# Design review: a nanobody against a DinB-like helical face

The binder covers a mostly helical surface of a DinB-like domain-containing protein from Actinomycetota. A largely hydrophobic stretch near the target's N terminus lies beside a more polar helical stretch, with charged side chains around the margin.

Target sequence: MANPPAVLMVELVMSIDRMIQSAQSANEIQSHLVIPGEWPAQVVLGHVSQVDEQVWMPRIAQMCQALEAGEKPPSFTWWEPDATATYDRFSEMSLSEASALAMSVRTQLLSVVKDLTPEQWAATAEHDAFGHIDVSGLVIQILTHDEEHRASLI

Starting nanobody (VHH): QVQLQESGGGLVQAGGSLRLSCAASGRTDGIEIMGWFRQAPGTEREFVAAIDWSRGTPYYADSVKGRFTISIDKAKNTVYLQMNSLKPEDTAVYYCAALVEISESRFYLYWGQGTQVTVSS

Every structure and binding outcome here is computed, not measured. Numbering runs sequentially along each chain and follows no antibody scheme.

At the start, binder I33 in CDR1, Y59 in CDR2, L99 and L109 in CDR3, and framework F37, F47 and W111 cover the target between P4 and M14. Binder S105 and F107, both in CDR3, meet the target between T107 and K114. Binder E101 forms a salt bridge with target K114, and framework E44 forms one with target R150. Each mutant is built on the current lead and compared with it, and mutations always refer to the binder.

## The hydrophobic stretch and CDR3 position 105

One would expect the mutant with I33->L, Y59->T, S105->T and L109->Q to bind far more weakly than the starting design, which remains the lead. It has no reliable pose, so only the old contacts are known. Binder I33 touches target A6, M9 and V10, Y59 touches P4 and A6, and S105 hydrogen-bonds to T107 and S111. Binder L109 lies on target V10, V13 and M14, where a polar glutamine is plausibly a poor match, but any of the mutations could contribute.

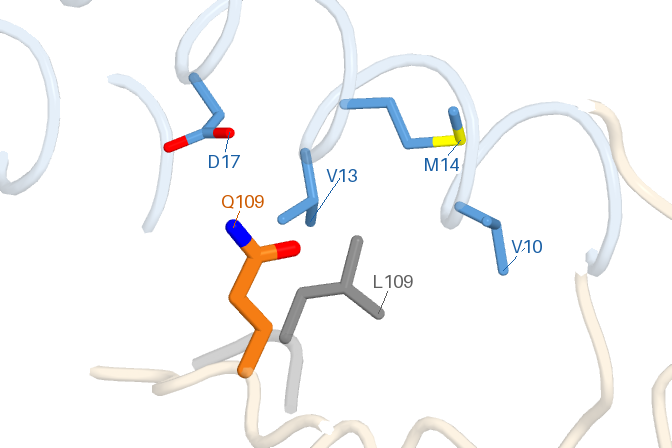
L109->Q beside target V10, V13, M14 and D17, with the old side chain in gray, the new one in orange and target residues in blue. These views use one predicted model apiece and draw its polar contacts as dashes; the text counts only contacts that most of the models share.

After S105->D and Y108->R, the binder is predicted to hold the target more tightly, and both mutations enter the lead. Binder D105 keeps the hydrogen bond to target S111 and also packs against it, although the backbone bond to target T107 is absent in this model. A carboxylate is a good partner for a serine hydroxyl, which may help. Binder position 108 makes no lasting contact as either residue, yet its share in the gain cannot be separated.

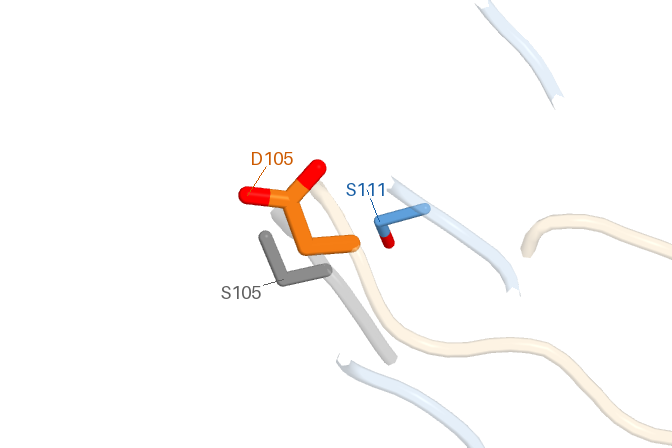
S105->D with target S111.

For I33->T with L99->I, the computed verdict is a large loss, and the lead stands. In the lead, binder I33 covers target A6, M9 and V10, while L99 reaches M9, V10, V13 and L110, joining the two helical stretches. Threonine brings a hydroxyl to a nonpolar patch, and isoleucine branches closer to the backbone than leucine. Either could spoil the fit, but no dependable pose emerges to show how.

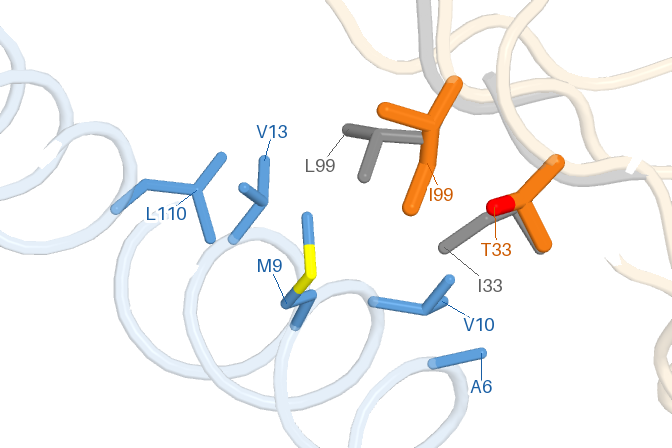
L99->I and I33->T, laid onto the earlier design's pose, with target A6, M9, V10, V13 and L110.

With Y59->N and L109->I, affinity will probably decrease, so neither is kept. Asparagine lacks the ring that binder Y59 rests on target P4 and A6. Isoleucine keeps position 109 hydrophobic but changes the shape offered to target V10, V13 and M14. The mutant's placement is uncertain, and the cost cannot be assigned to one mutation.

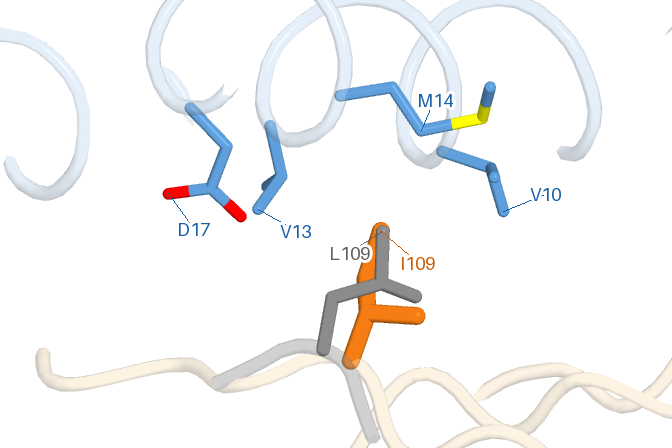
L109->I with target V10, V13, M14 and D17.

For the I33->V mutant, predicted binding improves, and it becomes the lead. Valine keeps the contacts with target A6 and V10 and gives up the one with M9. As this mutation stands alone, the gain belongs to it. One inference is that the site suits a compact hydrophobic side chain, and that binder L99 already covers target M9 well enough.

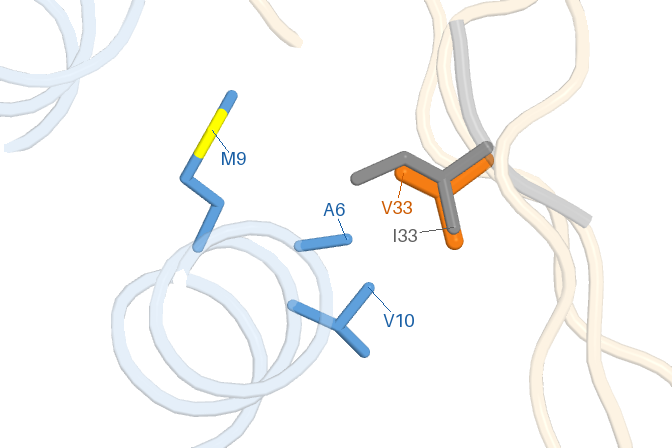
I33->V with target A6, M9 and V10.

## The aromatic contacts and the polar helix

One would expect V33->F, Y59->W, D105->L and F107->S together to bind far more weakly, and the lead is unchanged. The models settle on no pose. Larger rings may crowd target A6 and V10 at binder position 33, and target P4, A6 and V7 at position 59. Leucine cannot replace the side-chain hydrogen bond from binder D105 to target S111, and serine removes the ring that covers target L110, S111 and K114.

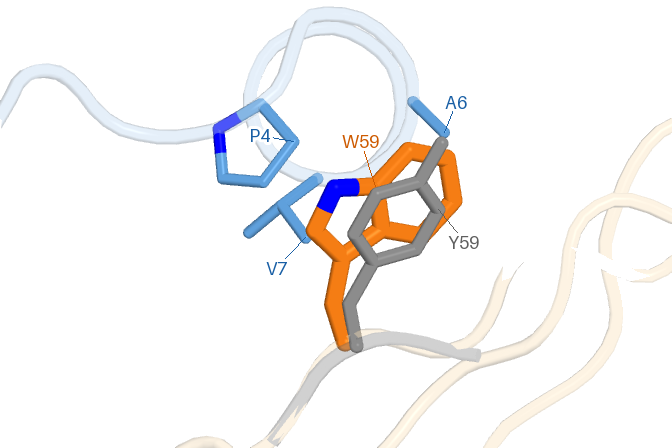
Y59->W, laid onto the earlier design's pose, with target P4, A6 and V7.

After D52->E, P58->A, S103->A and F107->W, the modelled grip tightens, and all four carry forward. Binder W107 keeps phenylalanine's contacts with target L110 and K114, extends to M9 and T107, and hydrogen-bonds to S111. An indole offers both a broad face and a hydrogen-bond donor, which suits a boundary between nonpolar and polar surface. In CDR2, the longer E52 now reaches target A6, while binder positions 58 and 103 stay clear of the target. A backbone hydrogen bond from binder R45 to target R18 is lost. Tryptophan is the most appealing explanation for the gain, though it is not tested alone.

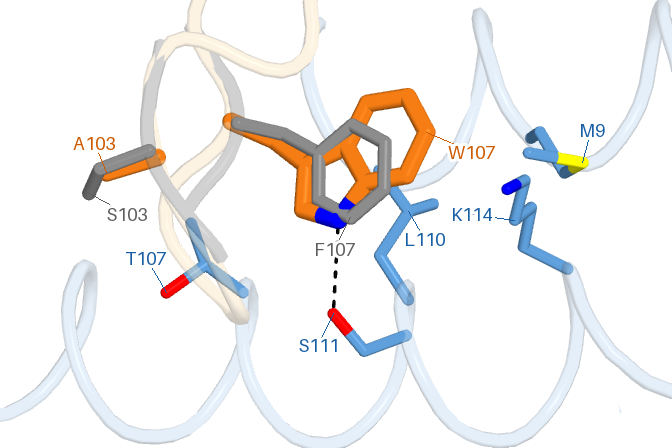
F107->W and S103->A with target M9, T107, L110, S111 and K114.

For E101->Q with D105->N, the computed verdict is neutral, and the lead stays as it is. Binder Q101 loses the salt bridge to target K114 and only brushes that residue and S111. Binder N105 makes the same bonds that aspartate makes in this lead, a backbone hydrogen bond with target T107 and a hydrogen bond to S111. Unless the effects cancel, neither negative charge seems essential.

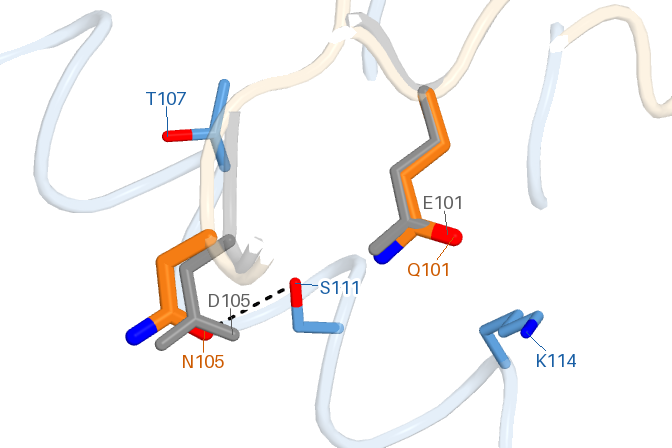
D105->N and E101->Q with target T107, S111 and K114.

## CDR2 and the hydrophobic stretch

With E52->W and R108->M, affinity will probably fall steeply, and both are dropped. Where glutamate touches only target A6, binder W52 packs against A6 and M9 and hydrogen-bonds to the backbone of P4. Binder Y59 picks up target P5, but binder W107 loses M9, and position 108 loses its faint touch on target M103. The new ring may compete with W107 for target M9, or the lost arginine may matter. The contacts do not settle this, but they show that added contacts need not mean a better design.

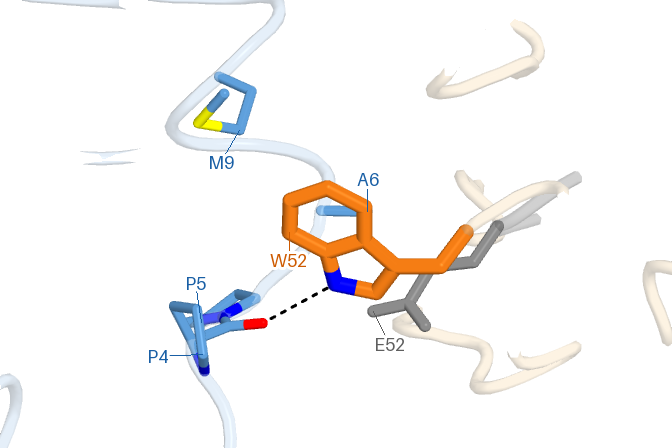
E52->W with target P4, P5, A6 and M9.

For the mutant with E52->D, Y59->I, L99->E and D105->V, predicted binding deteriorates sharply, leaving the lead in place. No convincing pose is found. The clearest suspect is binder E99, which would bury a charge among target M9, V10, V13 and L110. The other mutations shorten the binder's reach to target A6, remove its ring from P4, A6 and V7, and take away a polar partner for S111.

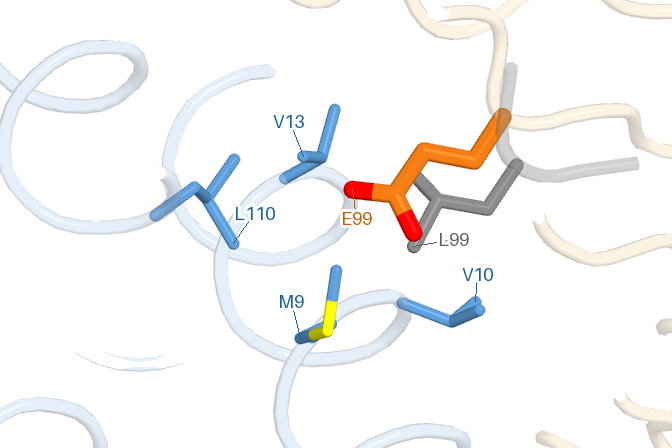
L99->E with target M9, V10, V13 and L110.

One would expect A50->L, Y59->V, R106->I and L109->Q to bind far more weakly, and none is retained. Binder A50 only grazes target V7, and R106 only grazes target T107. The larger sacrifices are probably the Y59 ring and the nonpolar cover that L109 gives target V10, V13 and M14. Without a trustworthy pose, this remains an inference.

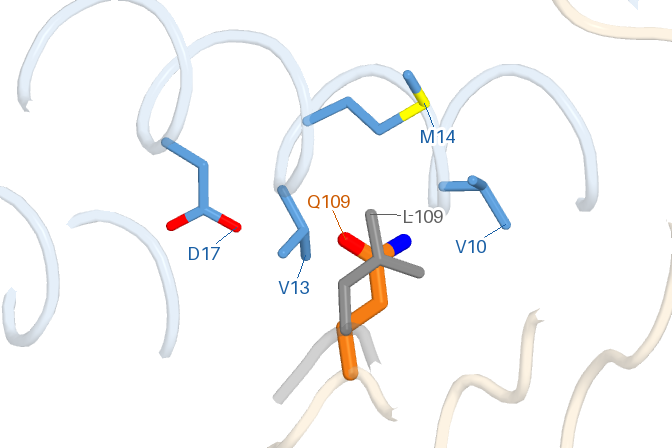
L109->Q with target V10, V13, M14 and D17.

## The rim and the CDR3 contacts

After R55->S, V100->A, E104->K and R106->V, the binder is predicted to hold on more tightly, and this mutant takes the lead. Binder positions 55 in CDR2 and 100 and 104 in CDR3 make no stable contact before or after. Binder V106 skims target T107 just as arginine does. The contacts do not explain the gain, which might come from loop shape or charge distribution.

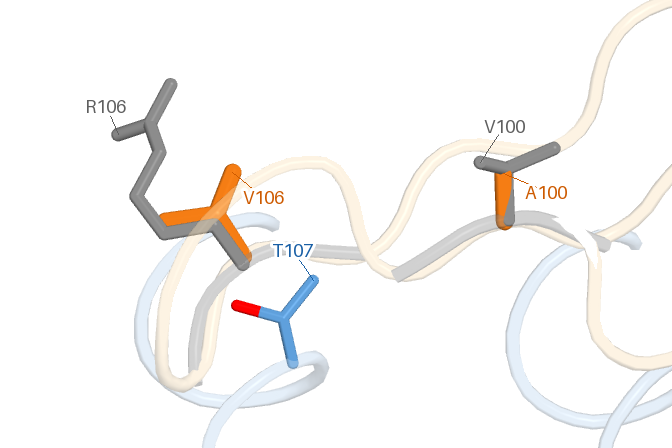
R106->V and V100->A with target T107.

For T57->N, E101->Q and I102->L, the computed verdict is a gain, and all three join the lead. Binder positions 57 and 102 remain off the target. Binder E101 has only glancing contact with target S111 and K114 by this stage, and glutamine behaves alike. The visible difference is that binder D105 now packs against target Q108, perhaps through a small shift of CDR3. No single mutation can be credited.

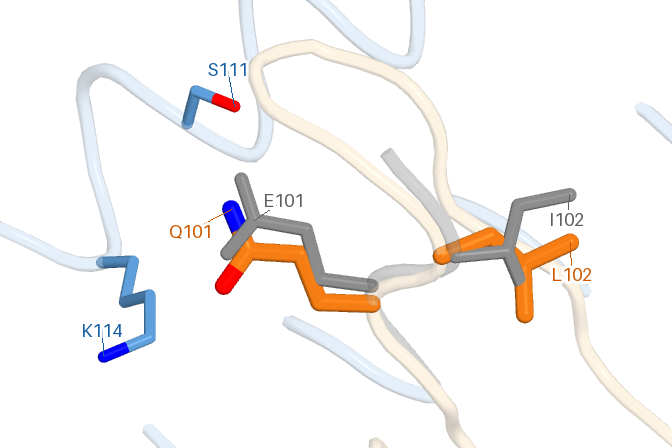
E101->Q and I102->L with target S111 and K114.

With D105->N alone, affinity will probably stay about level, and the lead keeps aspartate. Asparagine retains the backbone hydrogen bond with target T107, the packing on Q108 and the hydrogen bond to S111, losing only a backbone bond with S111. This suggests that hydrogen bonding matters more than charge at this position.

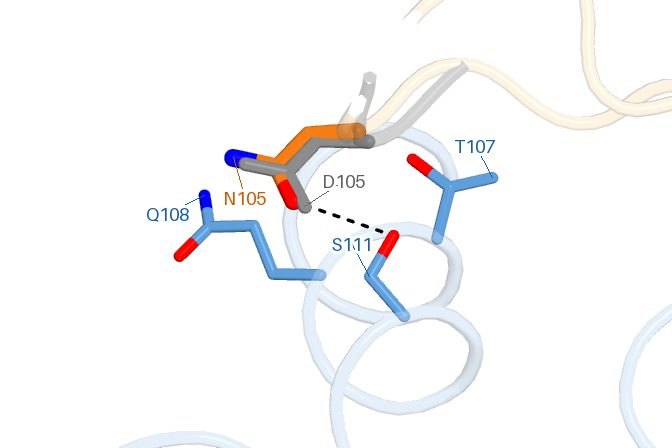
D105->N with target T107, Q108 and S111.

For the mutant with E52->R, L99->F, D105->T and W107->L, predicted binding deteriorates greatly, and it is set aside. Its pose is unresolved. Phenylalanine may be too bulky for the place binder L99 fills among target M9, V10, V13 and L110. Leucine at binder position 107 offers neither the indole's breadth nor its hydrogen bond to target S111. Arginine beside target A6 and a branched threonine beside S111 may add to the cost.

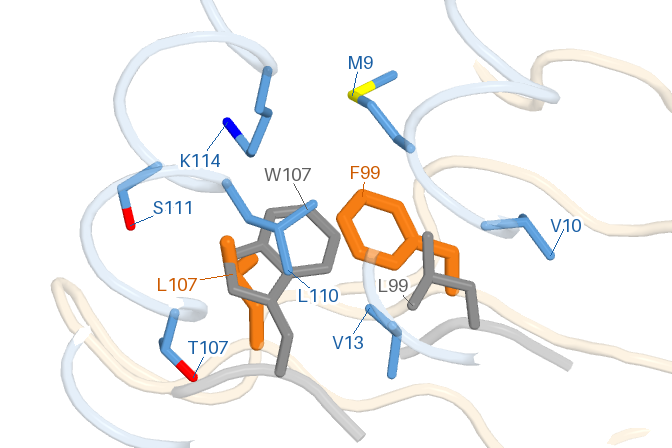
W107->L and L99->F with target M9, V10, V13, T107, L110, S111 and K114.

## What this surface asks of a binder

The best design overall is the lead formed by T57->N, E101->Q and I102->L. It is predicted to bind far better than the start, with a confidently modelled interface.

Final sequence: QVQLQESGGGLVQAGGSLRLSCAASGRTDGIEVMGWFRQAPGTEREFVAAIEWSSGNAYYADSVKGRFTISIDKAKNTVYLQMNSLKPEDTAVYYCAALAQLAKDVWRLYWGQGTQVTVSS

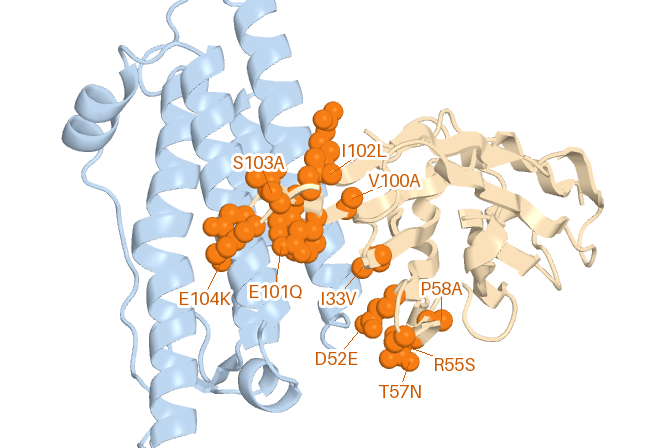
The whole final complex, with the target in pale blue, the binder in pale orange and side chains that differ from the start as orange spheres.

The predictions favor close-fitting hydrophobic cover for the target's N-terminal stretch. That means a compact valine at binder position 33 over target A6 and V10, leucines at binder 99 and 109 over the patch from M9 to M14, and tyrosine at binder 59 over P4, A6 and V7. Every mutant that alters 59, 99 or 109 fares worse, though always with other mutations present. Framework F37, F47 and W111 complete this cover, and framework E44 pairs with target R18 and R150, but none of these is varied.

On the polar helix, the predictions favor tryptophan at binder 107, spanning target M9, L110 and K114 while bonding to S111. They also favor a small hydrogen-bonding residue at binder 105, either aspartate or asparagine. The salt bridge from binder 101 appears dispensable, and loop positions with little contact are worth varying. The changes to avoid are polar or charged groups on the hydrophobic patch, extra bulk at binder 33, 52 or 99, and loss of the rings at binder 59 and 107.